User: The target is a transcription elongation factor from Roseobacteraceae.

Target sequence: MDKSVLKTRLLELTRADYEAAREKYETLVAEARVTGDEPLDHDQQSRAESNGELAAAWDEAMHDDEARLRRLNEIDFGAKDEVTAGAAVELDGRMLVVCVATPEFDLDGRKVMGISPAAPIFRAMRGLGAGDSFEFNDTRHEITAVY

Starting minibinder sequence: SLEELKKELKKYKEEYDENLKKKNAYVKVARGPDGGDWAFDAIPPVNNYGKILSAYKKYIKKLEKEIEKEEKKLAKQ

Predicted starting complex, target first:
Amino acid sequence: MDKSVLKTRLLELTRADYEAAREKYETLVAEARVTGDEPLDHDQQSRAESNGELAAAWDEAMHDDEARLRRLNEIDFGAKDEVTAGAAVELDGRMLVVCVATPEFDLDGRKVMGISPAAPIFRAMRGLGAGDSFEFNDTRHEITAVY
Amino acid sequence: SLEELKKELKKYKEEYDENLKKKNAYVKVARGPDGGDWAFDAIPPVNNYGKILSAYKKYIKKLEKEIEKEEKKLAKQ
Repeated sequence: MDKSVLKTRLLELTRADYEAAREKYETLVAEARVTGDEPLDHDQQSRAESNGELAAAWDEAMHDDEARLRRLNEIDFGAKDEVTAGAAVELDGRMLVVCVATPEFDLDGRKVMGISPAAPIFRAMRGLGAGDSFEFNDTRHEITAVY
Repeated sequence: SLEELKKELKKYKEEYDENLKKKNAYVKVARGPDGGDWAFDAIPPVNNYGKILSAYKKYIKKLEKEIEKEEKKLAKQ
């Protein structure tokens, strides 16, 4: 398993989310500045309040994505033989990467998703290696590989 | 500018749908393939998108009311 490709893909997906959130935030802020010196009528004031709420929500998402990018850059993705931060864990025909939470994506014909060390499934398998089994949600799982 | 209001409404509805899909992708990760709680840490992104979608709904509702008012005005002419 070439984990440099995996790390690059995780960064690309997370950076795209960050840039999208930043772009929406900046657009909403710029629109507010254009109208900021003129008196607002009732309808304009009502929409400006909702626009501000939307900008605040995108700001929170942007900062969350920034923190996730920092975390991805801090993690050692070097080869691992046990389930720990930076490991890629093969489980039930899919790959879980211990880093930050991500939506499921395809990489080289594999289904991959990121999980954080805070995830319940990680706690259930922390420290295990290839060939080990564990129970989670009344289901038995076998780890077939760790990279 | 009824036309401008309708154009903005279409834009915001499309953005709402797009972000709802993103939220649902994180909900799927949080629950895992068996519907359990595989990745509790995915909840913060779900919460963030929940706030974004709520804000979109409020803005869309206000646009719909403004459009309705403009349409009513024009119908009187």

Model: All structures and binding outcomes here are predictions from computer-generated interfaces, not measurements.

User: Rate K to H at position 28 with Y to W at position 59 as a change to the binder.

Model: Most likely very harmful to predicted binding, so the starting design remains the baseline. Y59, on the binder's second helix, lies against target R47, S50 and N51; tryptophan keeps only S50, and the binder shifts. The larger ring may fit poorly, though position 28 could also contribute despite having no steady contact.

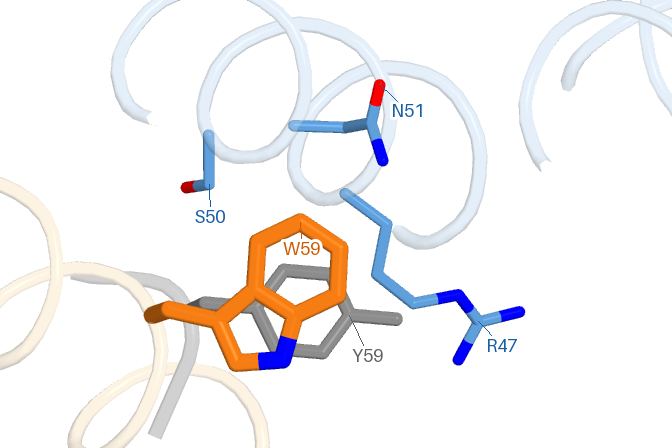
Y to W at position 59 near target R47, S50 and N51, with the old side chain gray, the new one orange and target residues blue. These views use one predicted model apiece and draw its polar contacts as dashes; only those that persist from model to model count as bonds in the text.

User: Does I to Y at position 52 with K to N at position 58 improve binding?

Model: No, predicted binding is far worse. Binder I52 nestles against target A57 and W58, and tyrosine extends to A61 as well. Asparagine gives up the salt bridge to target E53, while the binder's first helix loses contacts with target P103 and R68. Either added bulk or lost charge could be responsible.

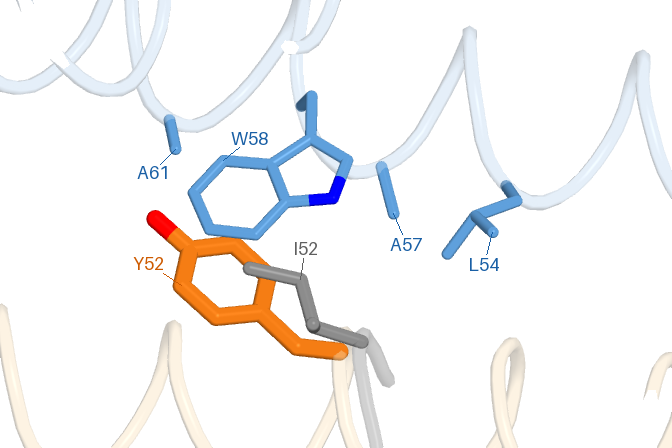
I to Y at position 52, beside target A57, W58 and A61.

User: Is the interaction likely to be reinforced by V to T at position 29 with Y to F at position 59?

Model: No, it is predicted to stay about the same. Threonine keeps valine's contacts with target P103 and M113 and adds E104. Phenylalanine still meets target R47, S50 and N51, suggesting that the tyrosine hydroxyl is dispensable. Neither mutation is kept.

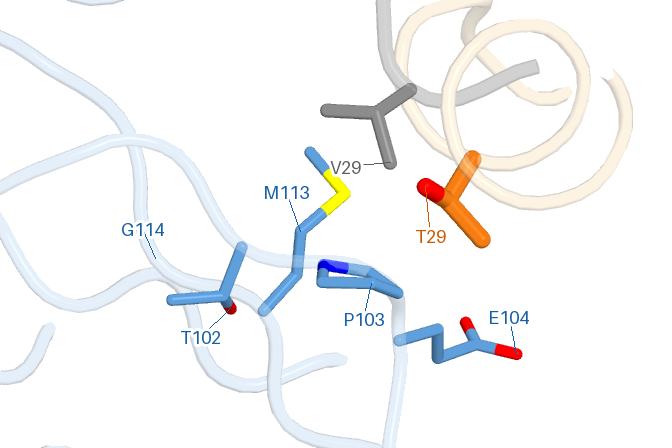
V to T at position 29, near target P103, E104 and M113.

User: Could K to R at position 28 with K to F at position 69 give a tighter hold?

Model: No, the modelled hold is looser. Phenylalanine cannot replace binder K69's salt bridge to target D43. Position 28 still has no steady partner, yet the binder shifts and loses contacts with target R68, R94 and P103. Both variants altering K28 move the binder, though its contacts don't explain why.

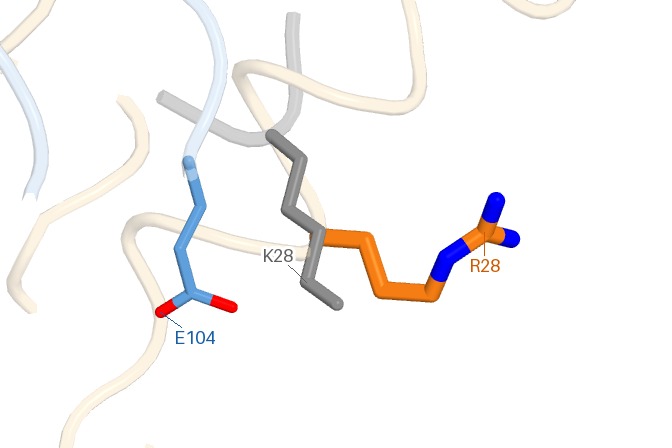
K to R at position 28, with target E104.

User: How do you rate Y to F at position 56 with K to N at position 69?

Model: Most likely harmful, by the prediction. Phenylalanine preserves the packing against target L54 and W58, while asparagine turns the salt bridge to target D43 into a hydrogen bond. The missing hydroxyl or charge may matter, but this pair cannot separate them.

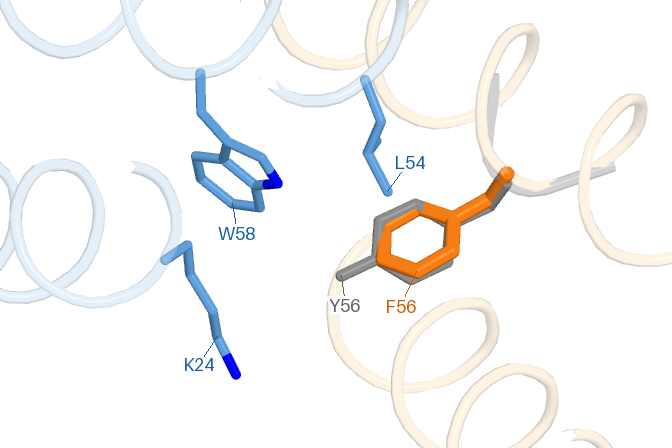
Y to F at position 56, near target K24, L54 and W58.

User: Does I to M at position 43 with P to K at position 44 improve binding?

Model: Yes, predicted binding improves, and both mutations enter the baseline. Near the start of the binder's second helix, neither original residue touches the target steadily. Nor does M43, but K44 rests against target D64 and forms a salt bridge with it. A positive charge plausibly suits this acidic stretch, although methionine may share the credit.

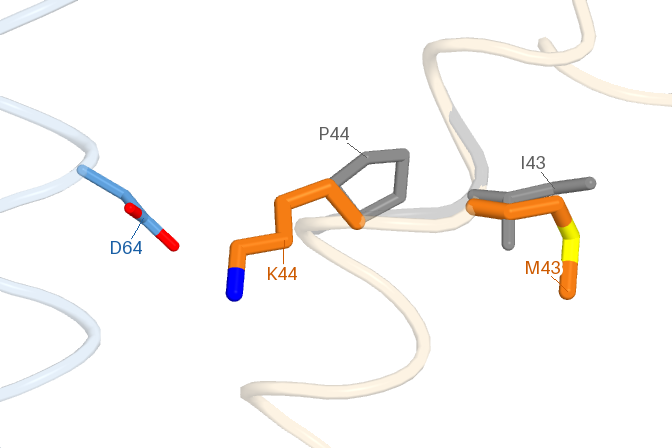
P to K at position 44 and I to M at position 43, with target D64.

User: Are N to T at position 19 and D to E at position 37 likely to reinforce the interaction?

Model: Yes, reinforcement is predicted, and both are carried forward. Their own contacts don't explain it: threonine only grazes target W58, where asparagine sits snugly, and loop residue 37 merely brushes target P120 and F136 either way. The benefit may be indirect, as binder E15 settles against target K24, and binder D41 gains packing and a hydrogen bond to the backbone at target A119.

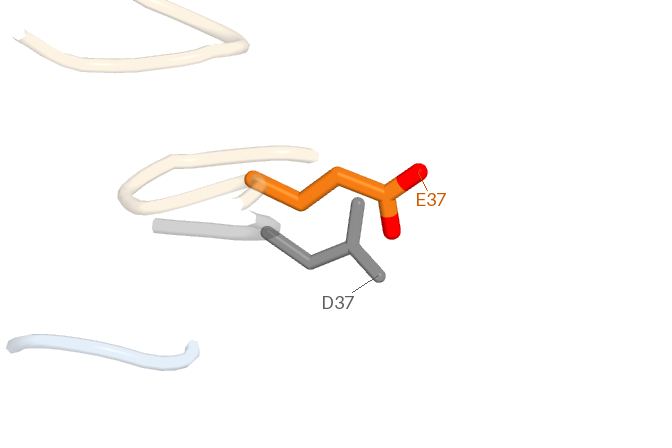
D to E at position 37, with no target residue close enough to draw.

User: Could A to Y at position 39 with I to A at position 52 tighten the hold?

Model: No, a looser hold is expected. In the binder's loop, tyrosine keeps alanine's contact with target I115 and adds A119 and I121. At position 52, alanine retains target W58 but loses A57. Shrinking that hydrophobic side chain may cost more than tyrosine adds, or tyrosine may disturb the loop, which loses contacts with target R94 and N137.

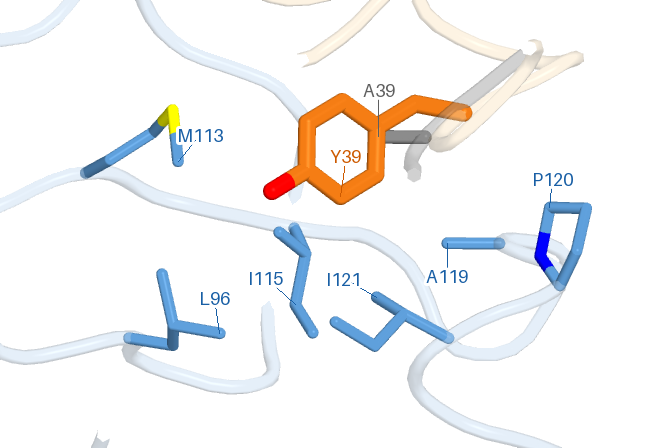
A to Y at position 39, among target I115, A119 and I121.

User: Rate Y to W at position 26 together with P to K at position 45.

Model: Most likely neutral for predicted binding, so the baseline stands. Tryptophan stays against target T102 and P103 and reaches A101, but forfeits tyrosine's hydrogen bonds to target D17 and R68. Lysine forms salt bridges to target D17 and D65, where proline has no lasting contact. The gains and losses may cancel.

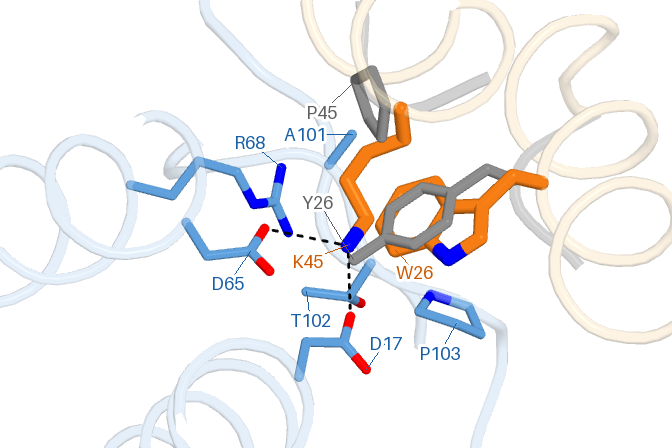
Y to W at position 26 and P to K at position 45, near target D17, D65, R68 and P103.

User: Does N to D at position 48 with Y to I at position 56 improve binding?

Model: No, the computed effect is roughly neutral. Aspartate still touches target A61 but loses asparagine's hydrogen bond to D64 and puts negative charge near target E60 and D64. Isoleucine keeps target L54 and releases W58, which gains a hydrogen bond with binder E15, perhaps compensating.

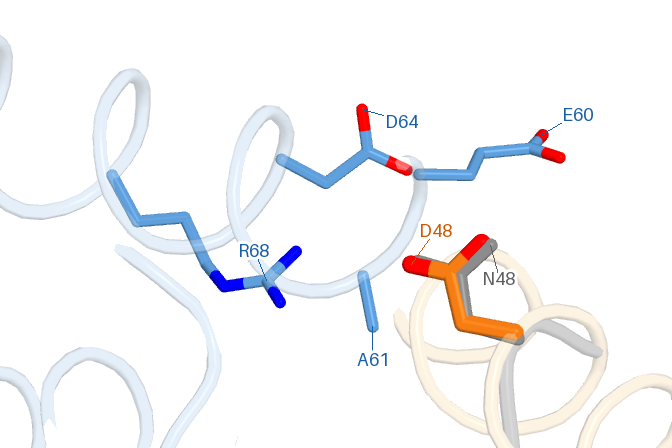
N to D at position 48, beside target E60, A61 and D64.

User: Is the interaction likely to be strengthened by L to S at position 5 with K to F at position 69?

Model: No, the prediction leaves it much as it is. Binder position 5 only skims target R47 with either side chain. Phenylalanine again removes the salt bridge to target D43, so this baseline appears able to do without it.

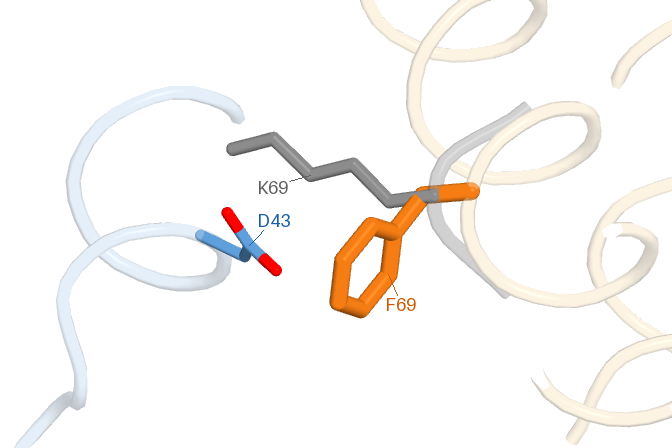
K to F at position 69, with target D43.

User: Could W to V at position 38 with K to E at position 69 give a firmer grip?

Model: No, the predicted grip is weaker. Binder W38 reaches from the loop to target L91, L96, I121, F136 and H141. Valine retains only the packing and backbone hydrogen bond with I121, probably leaving this largely hydrophobic patch underfilled. Glutamate also loses the salt bridge to target D43, so the cost cannot be assigned to valine alone.

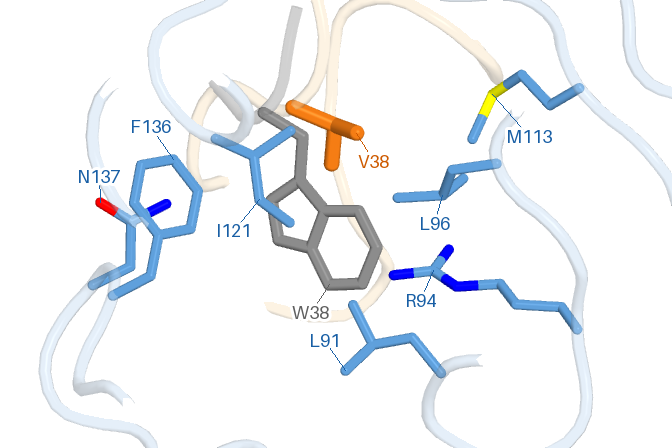
W to V at position 38, among target L91, L96, I121 and F136.

User: Rate E to D at position 15 with K to R at position 69.

Model: Most likely neutral, as modelled. Aspartate trades glutamate's packing against target K24 for a salt bridge, and arginine maintains the bridge to target D43. Both mutations preserve a charge opposite to their partner's, which may be why little changes.

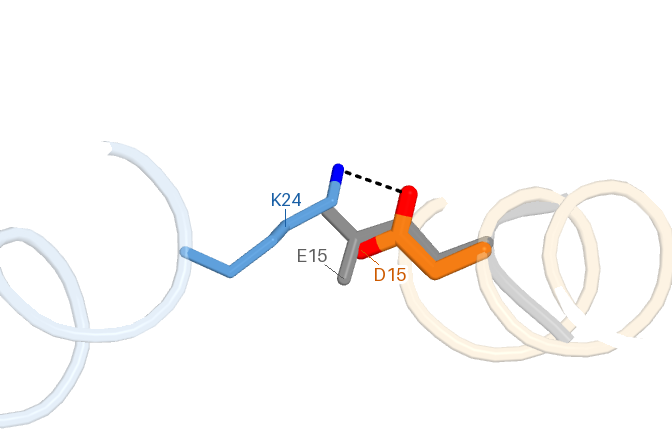
E to D at position 15, beside target K24.

User: Does Y to Q at position 26 with K to L at position 58 improve binding?

Model: No, it makes predicted binding much worse. Glutamine hardly reaches target P103 and loses tyrosine's packing and its hydrogen bonds to target D17 and R68. Leucine cannot form lysine's salt bridge to target E53. Losing either the aromatic surface or the charge could account for the drop.

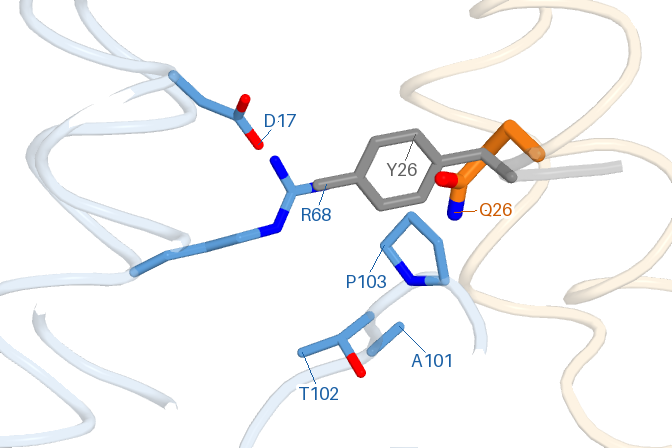
Y to Q at position 26, near target D17, R68, T102 and P103.

User: Are Y to F at position 56 and K to I at position 69 likely to reinforce the interaction?

Model: No, they are predicted to undermine it. Phenylalanine stays against target L54 and W58 but lacks the hydroxyl that bonds to W58, and isoleucine drops the salt bridge to target D43. Since this baseline tolerates losing that bridge in another variant, suspicion leans toward binder F56, without proof.

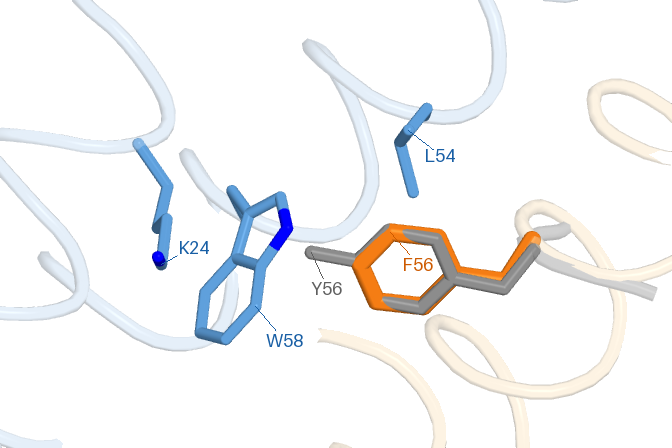
Y to F at position 56, with target K24, L54 and W58.

User: Could Y to V at position 56 with Y to T at position 59 tighten the hold?

Model: No, the expected hold stays similar. Valine keeps target L54 but loses W58, which again finds a hydrogen bond with binder E15. Threonine exchanges tyrosine's packing for a hydrogen bond to target N51. These new bonds may offset the loss of the rings.

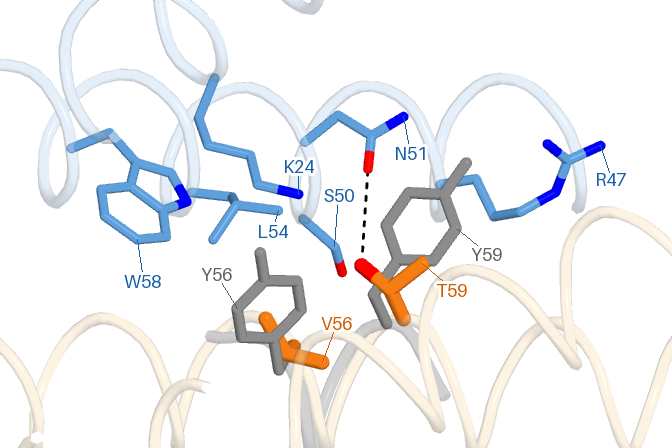
Y to T at position 59 and Y to V at position 56, near target R47, N51, L54 and W58.

User: Rate Y to K at position 56 with K to R at position 62.

Model: Most likely harmful to predicted binding. Lysine at 56 loses target W58 and scarcely meets L54, so a charged side chain may suit this hydrophobic surface poorly. Arginine at 62 keeps the hydrogen bond to target S50 but loses those to S46, which could also contribute.

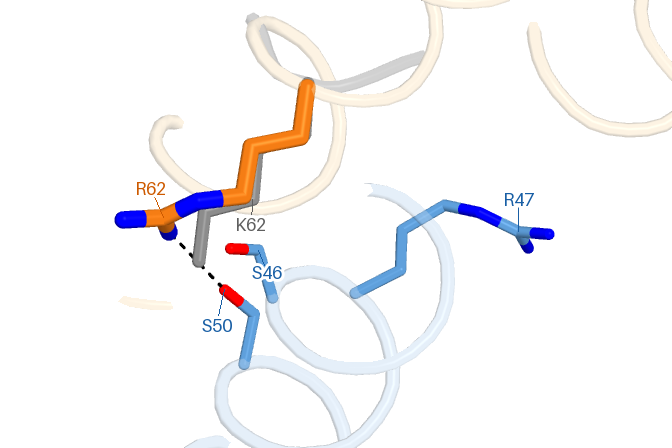
K to R at position 62, beside target S46, R47 and S50.

User: Which design comes out best, and what does this target want from a binder?

Model: The best predicted binder, whose interface is modelled with confidence, carries N to T at position 19, D to E at position 37, I to M at position 43 and P to K at position 44.

Final sequence: SLEELKKELKKYKEEYDETLKKKNAYVKVARGPDGGEWAFDAMKPVNNYGKILSAYKKYIKKLEKEIEKEEKKLAKQ

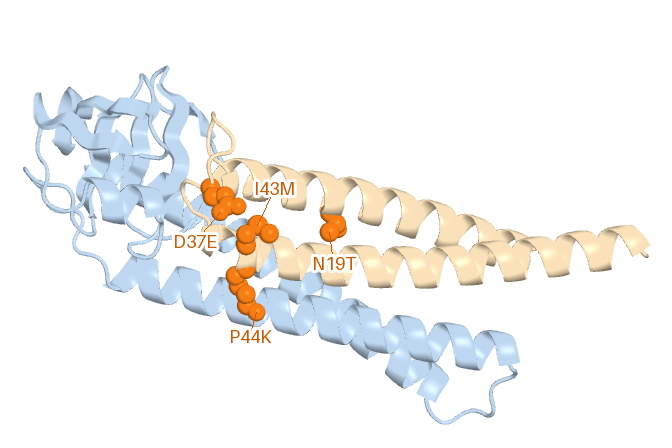
The whole final complex, with the target pale blue, the binder pale orange and side chains that differ from the start as orange spheres.

Because the mutations come in pairs, individual preferences are inferences. The predictions favor large aromatics at binder position 38, against the target patch around L96, I121 and F136, and at position 26, against target T102 and P103. They also favor lysines at 44 and 58, facing the target's acidic D64, E60 and E53, and a medium hydrophobic side chain such as isoleucine at 52, against target A57 and W58. In the best design, binder D41 adds hydrogen bonds to target S116 and A119, and binder K62 to target S46 and S50.

Other binder positions appear more flexible. Tyrosine, isoleucine or valine can serve at 56, tyrosine, phenylalanine or threonine at 59, and the salt bridge from 69 seems optional in the best design. The predictions argue against shrinking 26 or 38, markedly resizing 52, removing the charge at 58, placing phenylalanine or lysine at 56 or tryptophan at 59, and possibly against replacing K28.